Mutating a minibinder against the ParE toxin

The target was the ParE toxin of the type II toxin-antitoxin system parDE: MSKPKGATYVVHFDAKVEKAYDQLKKGRSEERQLLKYLERAVDDLKLDPYSGTQIPQNLFPNYYMKRFSGPENLWKYDLPNGWRLIYMIAADEVRILAVLLEWMDHKNYEKRFGYKVR

The starting design was an 88-residue minibinder: ERAEQLRFRFLLAAFRGLGELDREGRPATPEEDVEAIAGQLSPEDARIFERFYEAHRPDWEGASFEEKLELLSEELRSEEFEAFLERQ

Backbone model:
């Protein structure tokens, strides 16, 4: 069944996400390139929050299970150079909210999710 | 931790509760907004949310759904929210 489409809102989950995002703006070429990738990802999610890959529930890391008391869903959006943006979706009949949780490089992604979650 | 869990639950409650009011298509008072958000929460969480709102009362009379969601998400990210929880 197709999901209803409506206005999509993208928010940063907490102050840590906000500060990390702001720090990229003050960074050097690598940080600024990552910022560009994240900005493009946000634009994509505003158009289609389901453009990432949904993580199977049986593979949710305990980190997120504890942090959010069992989130209903987790999604990843693949960024260049092995980075992943992790987010959650809430939807109602006319609206979708994407909540950005964090981003991580390939090494930290494998530590968090294991190699089974590509 | 408890602050992150409450922030998440309050954010979702605001999205859902304010969304229900907005879909009704009539203006809502701040009191109606608070009731709609609290209605998405457990009784314990609702009482905490109502106390937080009372103490910090964002000025959003006349604001759109999007503006209210943005203002509340900013309040929930603030140091004031964490300090408030420490006192509960």
């Amino acid at each position: 069944m197709s999901k209803p489409k409506g206005a999509t809102y993208v928010v940063h989950f907490d102050a840590k996400v906000e500060k990390a995002y702001d720090q990229l703006k003050k960074g050097r070429s690598e940080e600024r390139q990552l910022l560009k990738y994240l900005e493009r990802a946000v634009d994509d999610l505003k158009l289609d929050p389901y453009s990432g890959t949904q993580i199977p529930q049986n593979l949710f890391p305990n980190y997120y299970m504890k942090r959010f008391s069992g989130p209903e869903n987790l999604w990843k959006y693949d960024l260049p150079n092995g980075w992943r943006l992790i987010y959650m979706i809430a939807a109602d009949e006319v609206r979708i909210l994407a909540v950005l949780l964090e981003w991580m490089d390939h090494k930290n992604y494998e530590k968090r999710f294991g190699y089974k979650v590509r | 931790e408890r602050a992150e869990q409450l922030r998440f639950r309050f954010l979702l409650a605001a999205f859902r509760g304010l969304g229900e009011l907005d879909r009704e298509g009539r203006p809502a008072t701040p009191e109606e907004d608070v009731e709609a958000i609290a209605g998405q929460l457990s009784p314990e969480d609702a009482r905490i949310f109502e106390r937080f709102y009372e103490a910090h009362r964002p000025d959003w009379e006349g604001a759109s759904f999007e503006e209210k969601l943005e203002l509340l998400s900013e309040e929930l990210r603030s140091e004031e929210f964490e300090a408030f929880l420490e006192r509960q």

All structures and outcomes here were predicted by computer rather than measured, so real binding may differ.

Round 1. The first mutation was R23→H, in the binder's first helix. The arginine formed salt bridges with target D92 and E93 and rested against target V94, with the target's positively charged R95 close by. According to the structural model, the mutation decreased binding, so the starting sequence remained the working design. The variant could not be placed reliably on the target. Histidine is shorter and mostly uncharged, and it probably could not replace the salt bridges to this acidic loop.

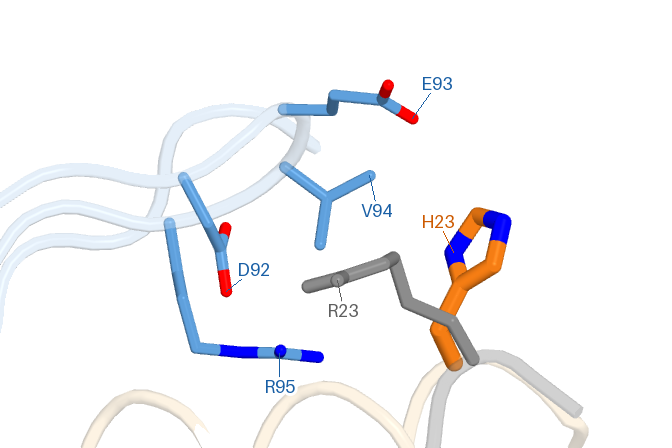
R23→H beside target D92, E93, V94 and R95, with the old side chain in gray, the new one in orange and target residues in blue. The close-ups each come from a single predicted structure, whose polar contacts are dashed; the text counts only contacts that most of the models share.

Round 2. The binder was altered by R23→F, replacing the same arginine that paired with target D92 and E93. Its predicted grip was thereby greatly loosened, and R23 stayed. No dependable bound structure emerged. Phenylalanine offers the acidic loop neither a charge nor a hydrogen bond, which may be why it fared even worse than the polar histidine.

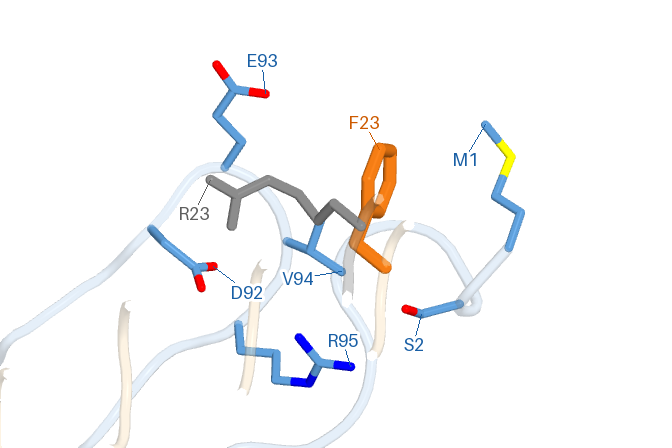
R23→F with target residues D92 to R95, along with M1 and S2.

Round 3. F65→A shortened a side chain in the binder's fourth helix that lay against target Y9 and R95. With this mutation, computed binding came out much weaker than for the working design, and it was dropped. The variant's position on the target was uncertain. A methyl group likely could not cover the surface that a phenyl ring shared with the tyrosine and the long arginine side chain.

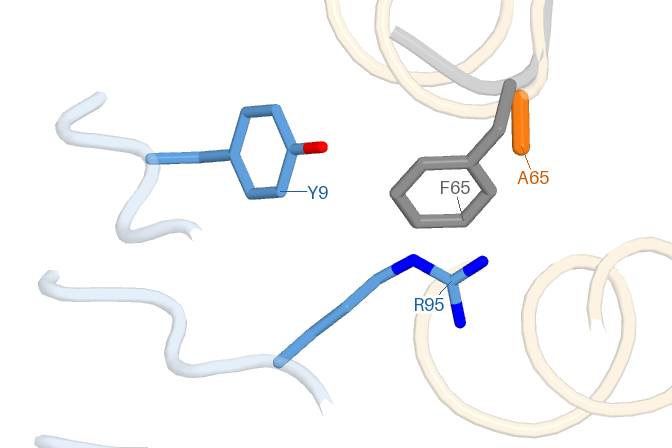
F65→A laid onto the earlier design's pose, with target Y9 and R95.

Round 4. F8→D changed a first-helix residue that nestled against target F13, F68 and M88. In silico, the mutation lowered affinity sharply, so it was not kept. The prediction settled on no clear binding arrangement. These target side chains are all nonpolar, and an aspartate among them would presumably have to shed its water without finding a partner for its charge.

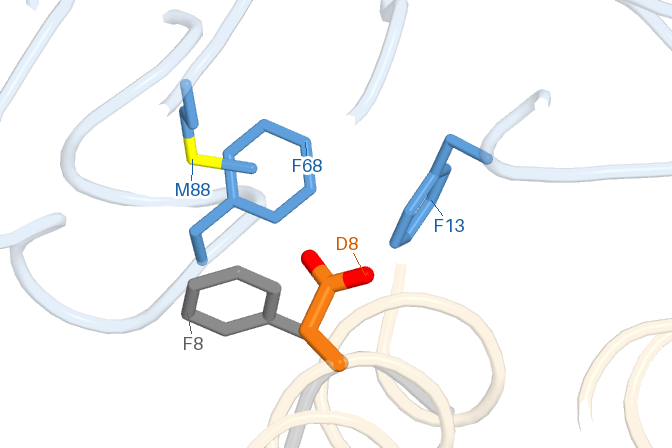
F8→D superimposed on the earlier design's pose, with target F13, F68 and M88.

Round 5. R77→V replaced a fourth-helix arginine that hydrogen-bonded to the backbone of target H12 and ran along target H12, F13 and D14. The structural model indicated decreased binding, and R77 was retained. The valine touched target D14 and A15. Elsewhere, binder E4 traded its packing against target F13 and R67 for contact with target D14, and binder F8 lost target F68. A short nonpolar side chain cannot supply that hydrogen bond, and its loss may have unsettled the first helix too.

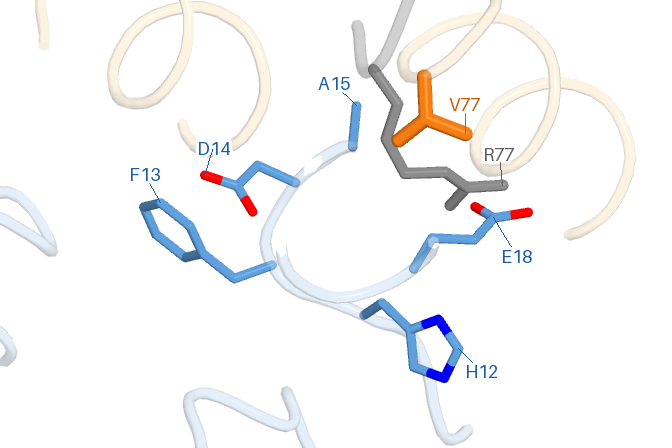
R77→V with target H12, F13, D14, A15 and E18.

Round 6. The binder was altered by F15→T, at a first-helix ring that spread across target A90, A91, D92, R95, I96 and L97. Its modelled hold on the target loosened, and the working design stayed as it was. There was no trustworthy structure in which to inspect the threonine. It was probably too small and polar to cover these strands, and its branched side chain also suits helices poorly.

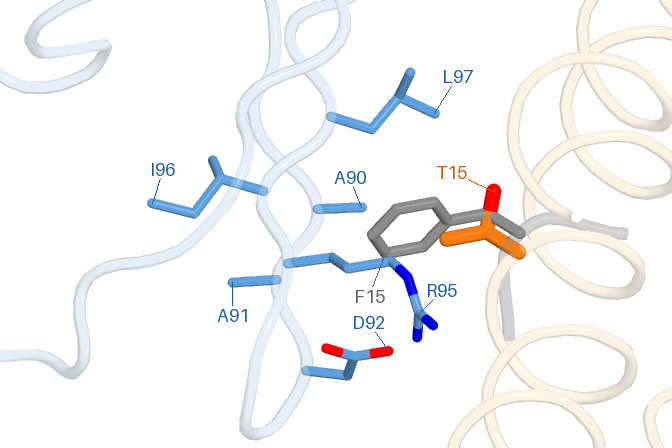
F15→T laid onto the earlier design's pose, with target A90 to D92 and R95 to L97.

Round 7. R9→K exchanged one positive residue for another in the first helix, where the arginine only grazed target S69. With lysine, predicted binding came out about equal to that of the working design, and the mutation was not adopted. The lysine made no lasting contact with the target, and binder F15 lost its contact with target D92. Position 9 seemed too peripheral for so mild a swap to matter.

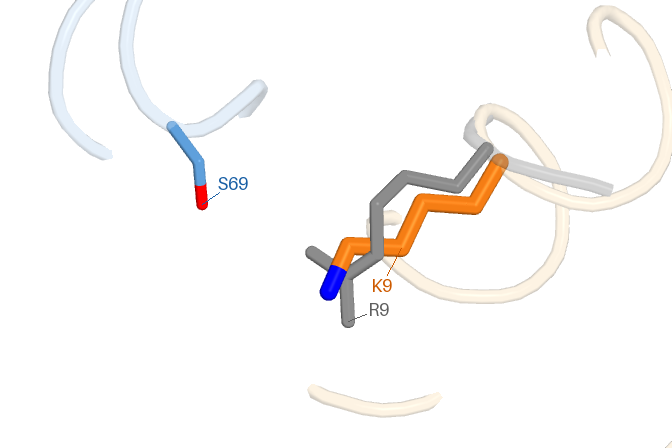
R9→K with target S69.

Round 8. Q5→W replaced a first-helix glutamine that hydrogen-bonded to the backbone of target K66 and to target S69. In silico, affinity fell steeply, and Q5 was kept. The tryptophan variant had no convincing placement on the target. Glutamine's slim amide can both donate and accept hydrogen bonds, whereas a bulky indole probably could neither reproduce them nor fit so close to the target backbone.

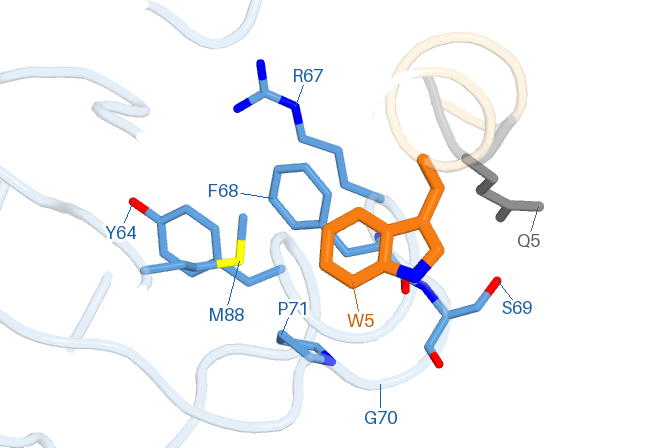
Q5→W overlaid on the earlier design's pose, with target residues including Y64, R67, F68 and S69.

Round 9. E4→D removed one methylene from a first-helix residue that leaned on target F13 and R67, formed a salt bridge with that arginine and sat near the negative charge of target D14. According to the structural model, binding increased greatly, and the variant became the working design. The aspartate kept the same partners, including the unfavorable neighbor D14, so the contacts did not explain the gain. Possibly the shorter side chain gave up less flexibility in forming the salt bridge.

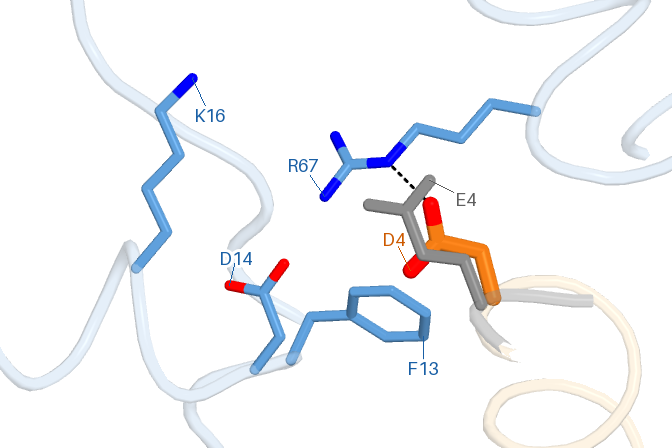
E4→D with target F13, D14, K16 and R67.

Round 10. The binder, now carrying D4, was altered by L69→F, at a fourth-helix leucine that touched target Y9. Its predicted grip stayed about as it was, and the leucine was retained. The phenylalanine met target L97 instead, while binder E66 gained a hydrogen bond to target Y9. Binder R77 gained a backbone-to-backbone hydrogen bond with target A15 but lost its bond to target H12 and its packing against target F13. The larger hydrophobe appeared to be accommodated, with gains and losses roughly cancelling.

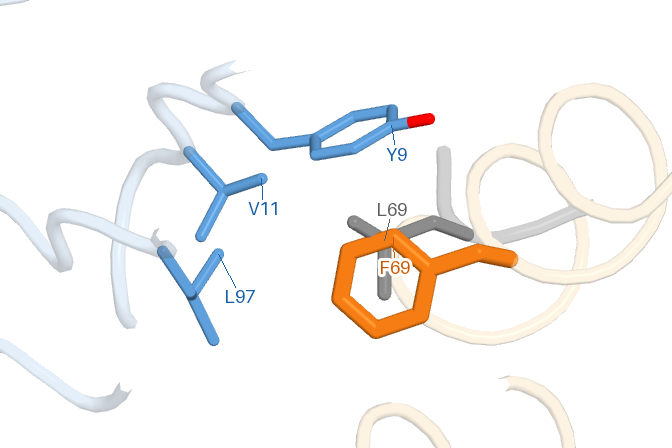
L69→F with target Y9, V11 and L97.

Round 11. L69→K put a lysine in place of the same leucine next to target Y9. With it, modelled binding came out far weaker than for the working design, so L69 again stayed. No reliable complex was obtained. Since leucine and phenylalanine had both been tolerated, the likely problem was bringing a charge up to a largely nonpolar strand surface.

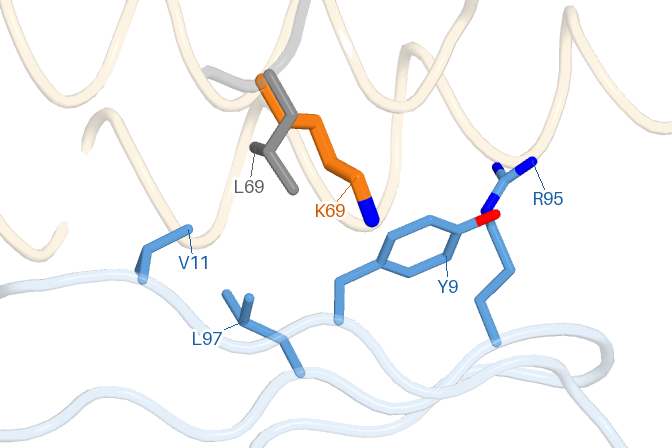
L69→K laid onto the earlier design's pose, with target Y9, V11, R95 and L97.

Round 12. F8→M replaced the binder's ring that sat against target F13, F68 and M88. In silico, the mutation raised affinity, and it joined E4→D in the working design. Methionine touched the same target residues, and the salt bridge from binder R16 to target E72, seen in the starting design, reappeared. Taken with round 4, this suggested that the patch needed a nonpolar partner but not necessarily an aromatic one. The flexible methionine may have let the helix seat more comfortably.

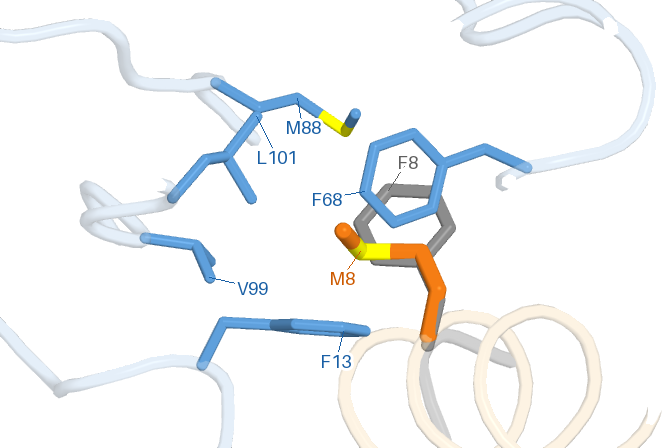
F8→M with target F13, F68, M88, V99 and L101.

Round 13. E74→A removed a fourth-helix glutamate that had no persistent contact with the target. According to the structural model, binding was essentially unaffected, and the mutation was not carried forward. The alanine also stayed clear of the target, although binder R23 picked up packing against target D92. The charge at position 74 apparently contributed little to the interface.

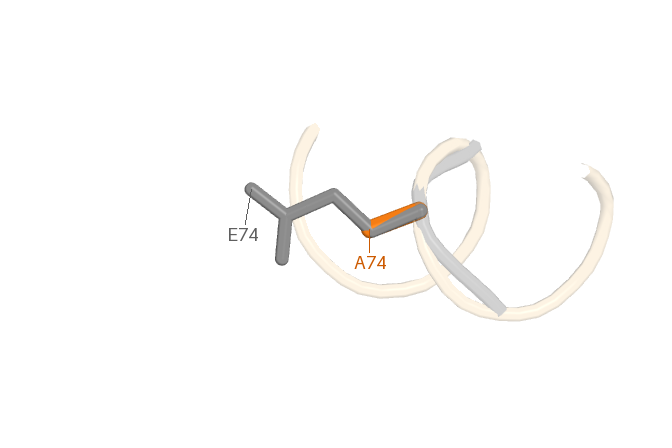
E74→A, with no target residue close enough to be drawn.

Round 14. The binder was altered by E50→R, a charge reversal in its third helix at a residue that did not engage the target. Its computed grip remained much the same, and E50 was kept. The arginine found no target partner either, so the site was probably too distant for the sign of its charge to count.

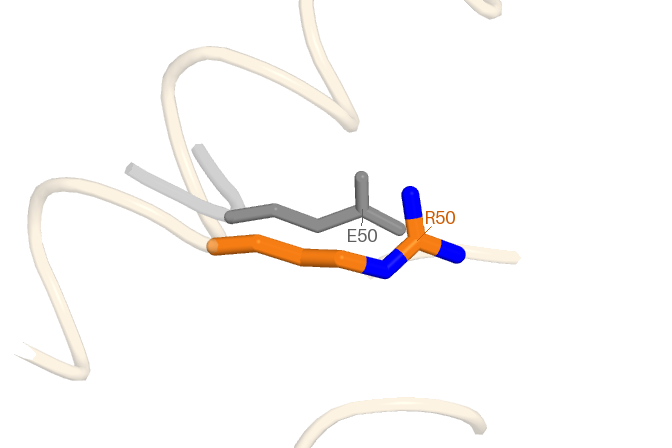
E50→R, with no target residue within drawing range.

Round 15. L21→M changed a first-helix leucine that made no regular contact with the target. With methionine, expected binding came out level with the working design, which was left unchanged. The new side chain likewise stayed off the target. Although its neighbors, binder D22 and R23, were in the interface, each step along a helix turns a side chain by about 100 degrees, so this one plausibly pointed elsewhere.

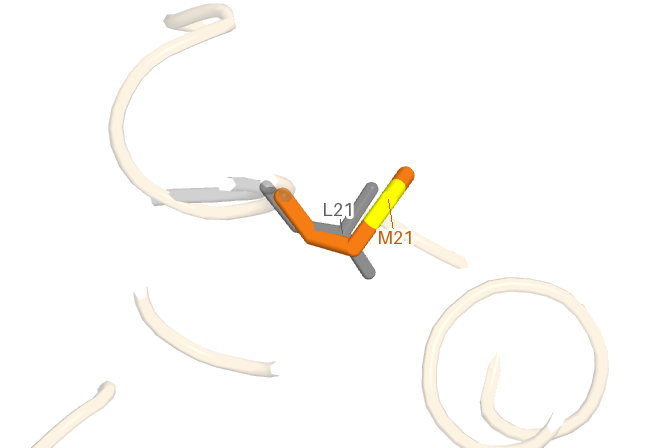
L21→M, with no target residue near enough to appear.

Round 16. A83→E added a negative charge to the binder's fifth helix, where the alanine had no stable target contact. In silico, affinity was not appreciably altered, and the alanine stayed. The glutamate did not engage the target, presumably because it lay outside the binding face. Binder R23 again gained packing against target D92, with no predicted benefit, as in round 13.

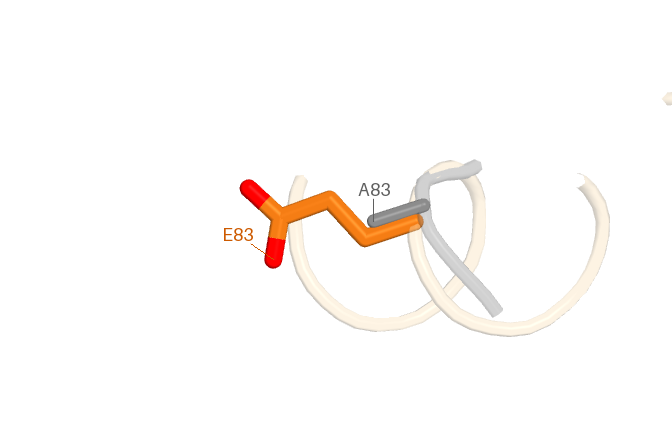
A83→E, with no target residue close enough to show.

Round 17. E75→A trimmed another fourth-helix glutamate that lacked a consistent partner on the target. The structural model left binding about where it had been, and the mutation was set aside. Alanine made no firm contact either. It suits helices well, and there was seemingly no interaction with the target here to lose.

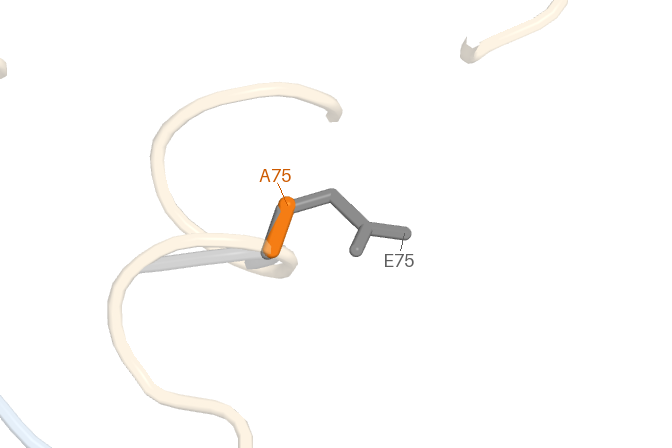
E75→A, with no target residue near enough to be included.

Round 18. The binder was altered by R77→E. In the working design, this arginine still hydrogen-bonded to the backbone of target H12 and lay along target H12, F13 and D14, and it now also formed a salt bridge with target E18. The predicted grip was greatly loosened, so R77 stayed. Like the valine of round 5, the glutamate touched target D14 and A15 without the hydrogen bond, but it also put a negative charge near target E18. Turning attraction into repulsion likely explained the larger loss.

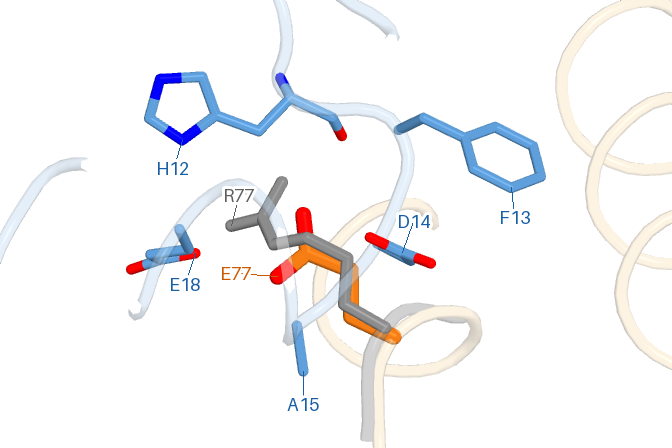
R77→E with target H12, F13, D14, A15 and E18.

Round 19. F15→D replaced the binder's ring that covered target A90 to D92 and R95 to L97. With aspartate, predicted binding came out far weaker than for the working design, and F15 was retained. The aspartate packed only against target L97 and sat near the like charge of target D92. Binder L11 swapped target V99 for F13, binder L69 swapped target Y9 for L97, binder L12 reached target A90, and binder R23 was no longer near target R95. Lost nonpolar coverage probably hurt, as with threonine, and charge repulsion may have added to the cost.

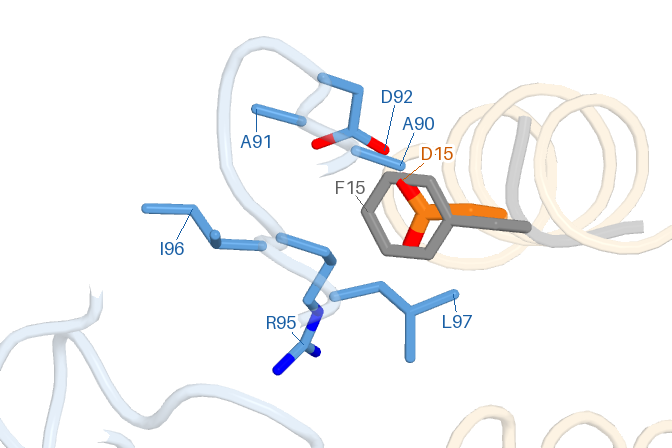
F15→D with target A90, A91, D92, R95, I96 and L97.

The best design overall carried E4→D/F8→M and was predicted to bind far better than the starting design, with a confidently modelled interface. Its sequence was: ERADQLRMRFLLAAFRGLGELDREGRPATPEEDVEAIAGQLSPEDARIFERFYEAHRPDWEGASFEEKLELLSEELRSEEFEAFLERQ

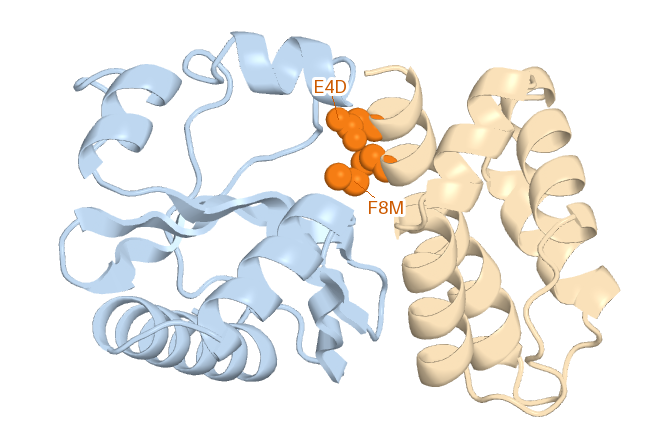
The final complex, with the target in pale blue, the binder in pale orange and the side chains changed by E4→D/F8→M as orange spheres.

For this target, the predictions favored nonpolar anchors on the binder's first and fourth helices, flanked by specific polar contacts. Binder position 8 needed a hydrophobic side chain against target F13, F68 and M88, with methionine preferred to phenylalanine. Phenylalanine was the best residue tried at position 15, over the target strands around A90 and L97, and at position 65, against target Y9 and R95. Position 69 accepted either leucine or phenylalanine.

Around these anchors, the predictions favored aspartate over glutamate at binder position 4, opposite target R67, and glutamine at position 5, beside the backbone of target K66. Arginine was preferred at position 23, by the target's acidic D92 loop, and at position 77, where it reached the target's H12 backbone and E18. Binder R7, L11, R16, G19, D22 and E66 also contacted the target, but were never varied.

The changes to avoid, according to the predictions, were aspartate or lysine facing the nonpolar patches, small side chains at binder positions 15 and 65, a bulky ring at position 5, and loss or reversal of the positive charge at positions 23 and 77. The mutations tried at binder positions 9, 21, 50, 74, 75 and 83, all at or beyond the edge of the interface, made little difference to predicted binding.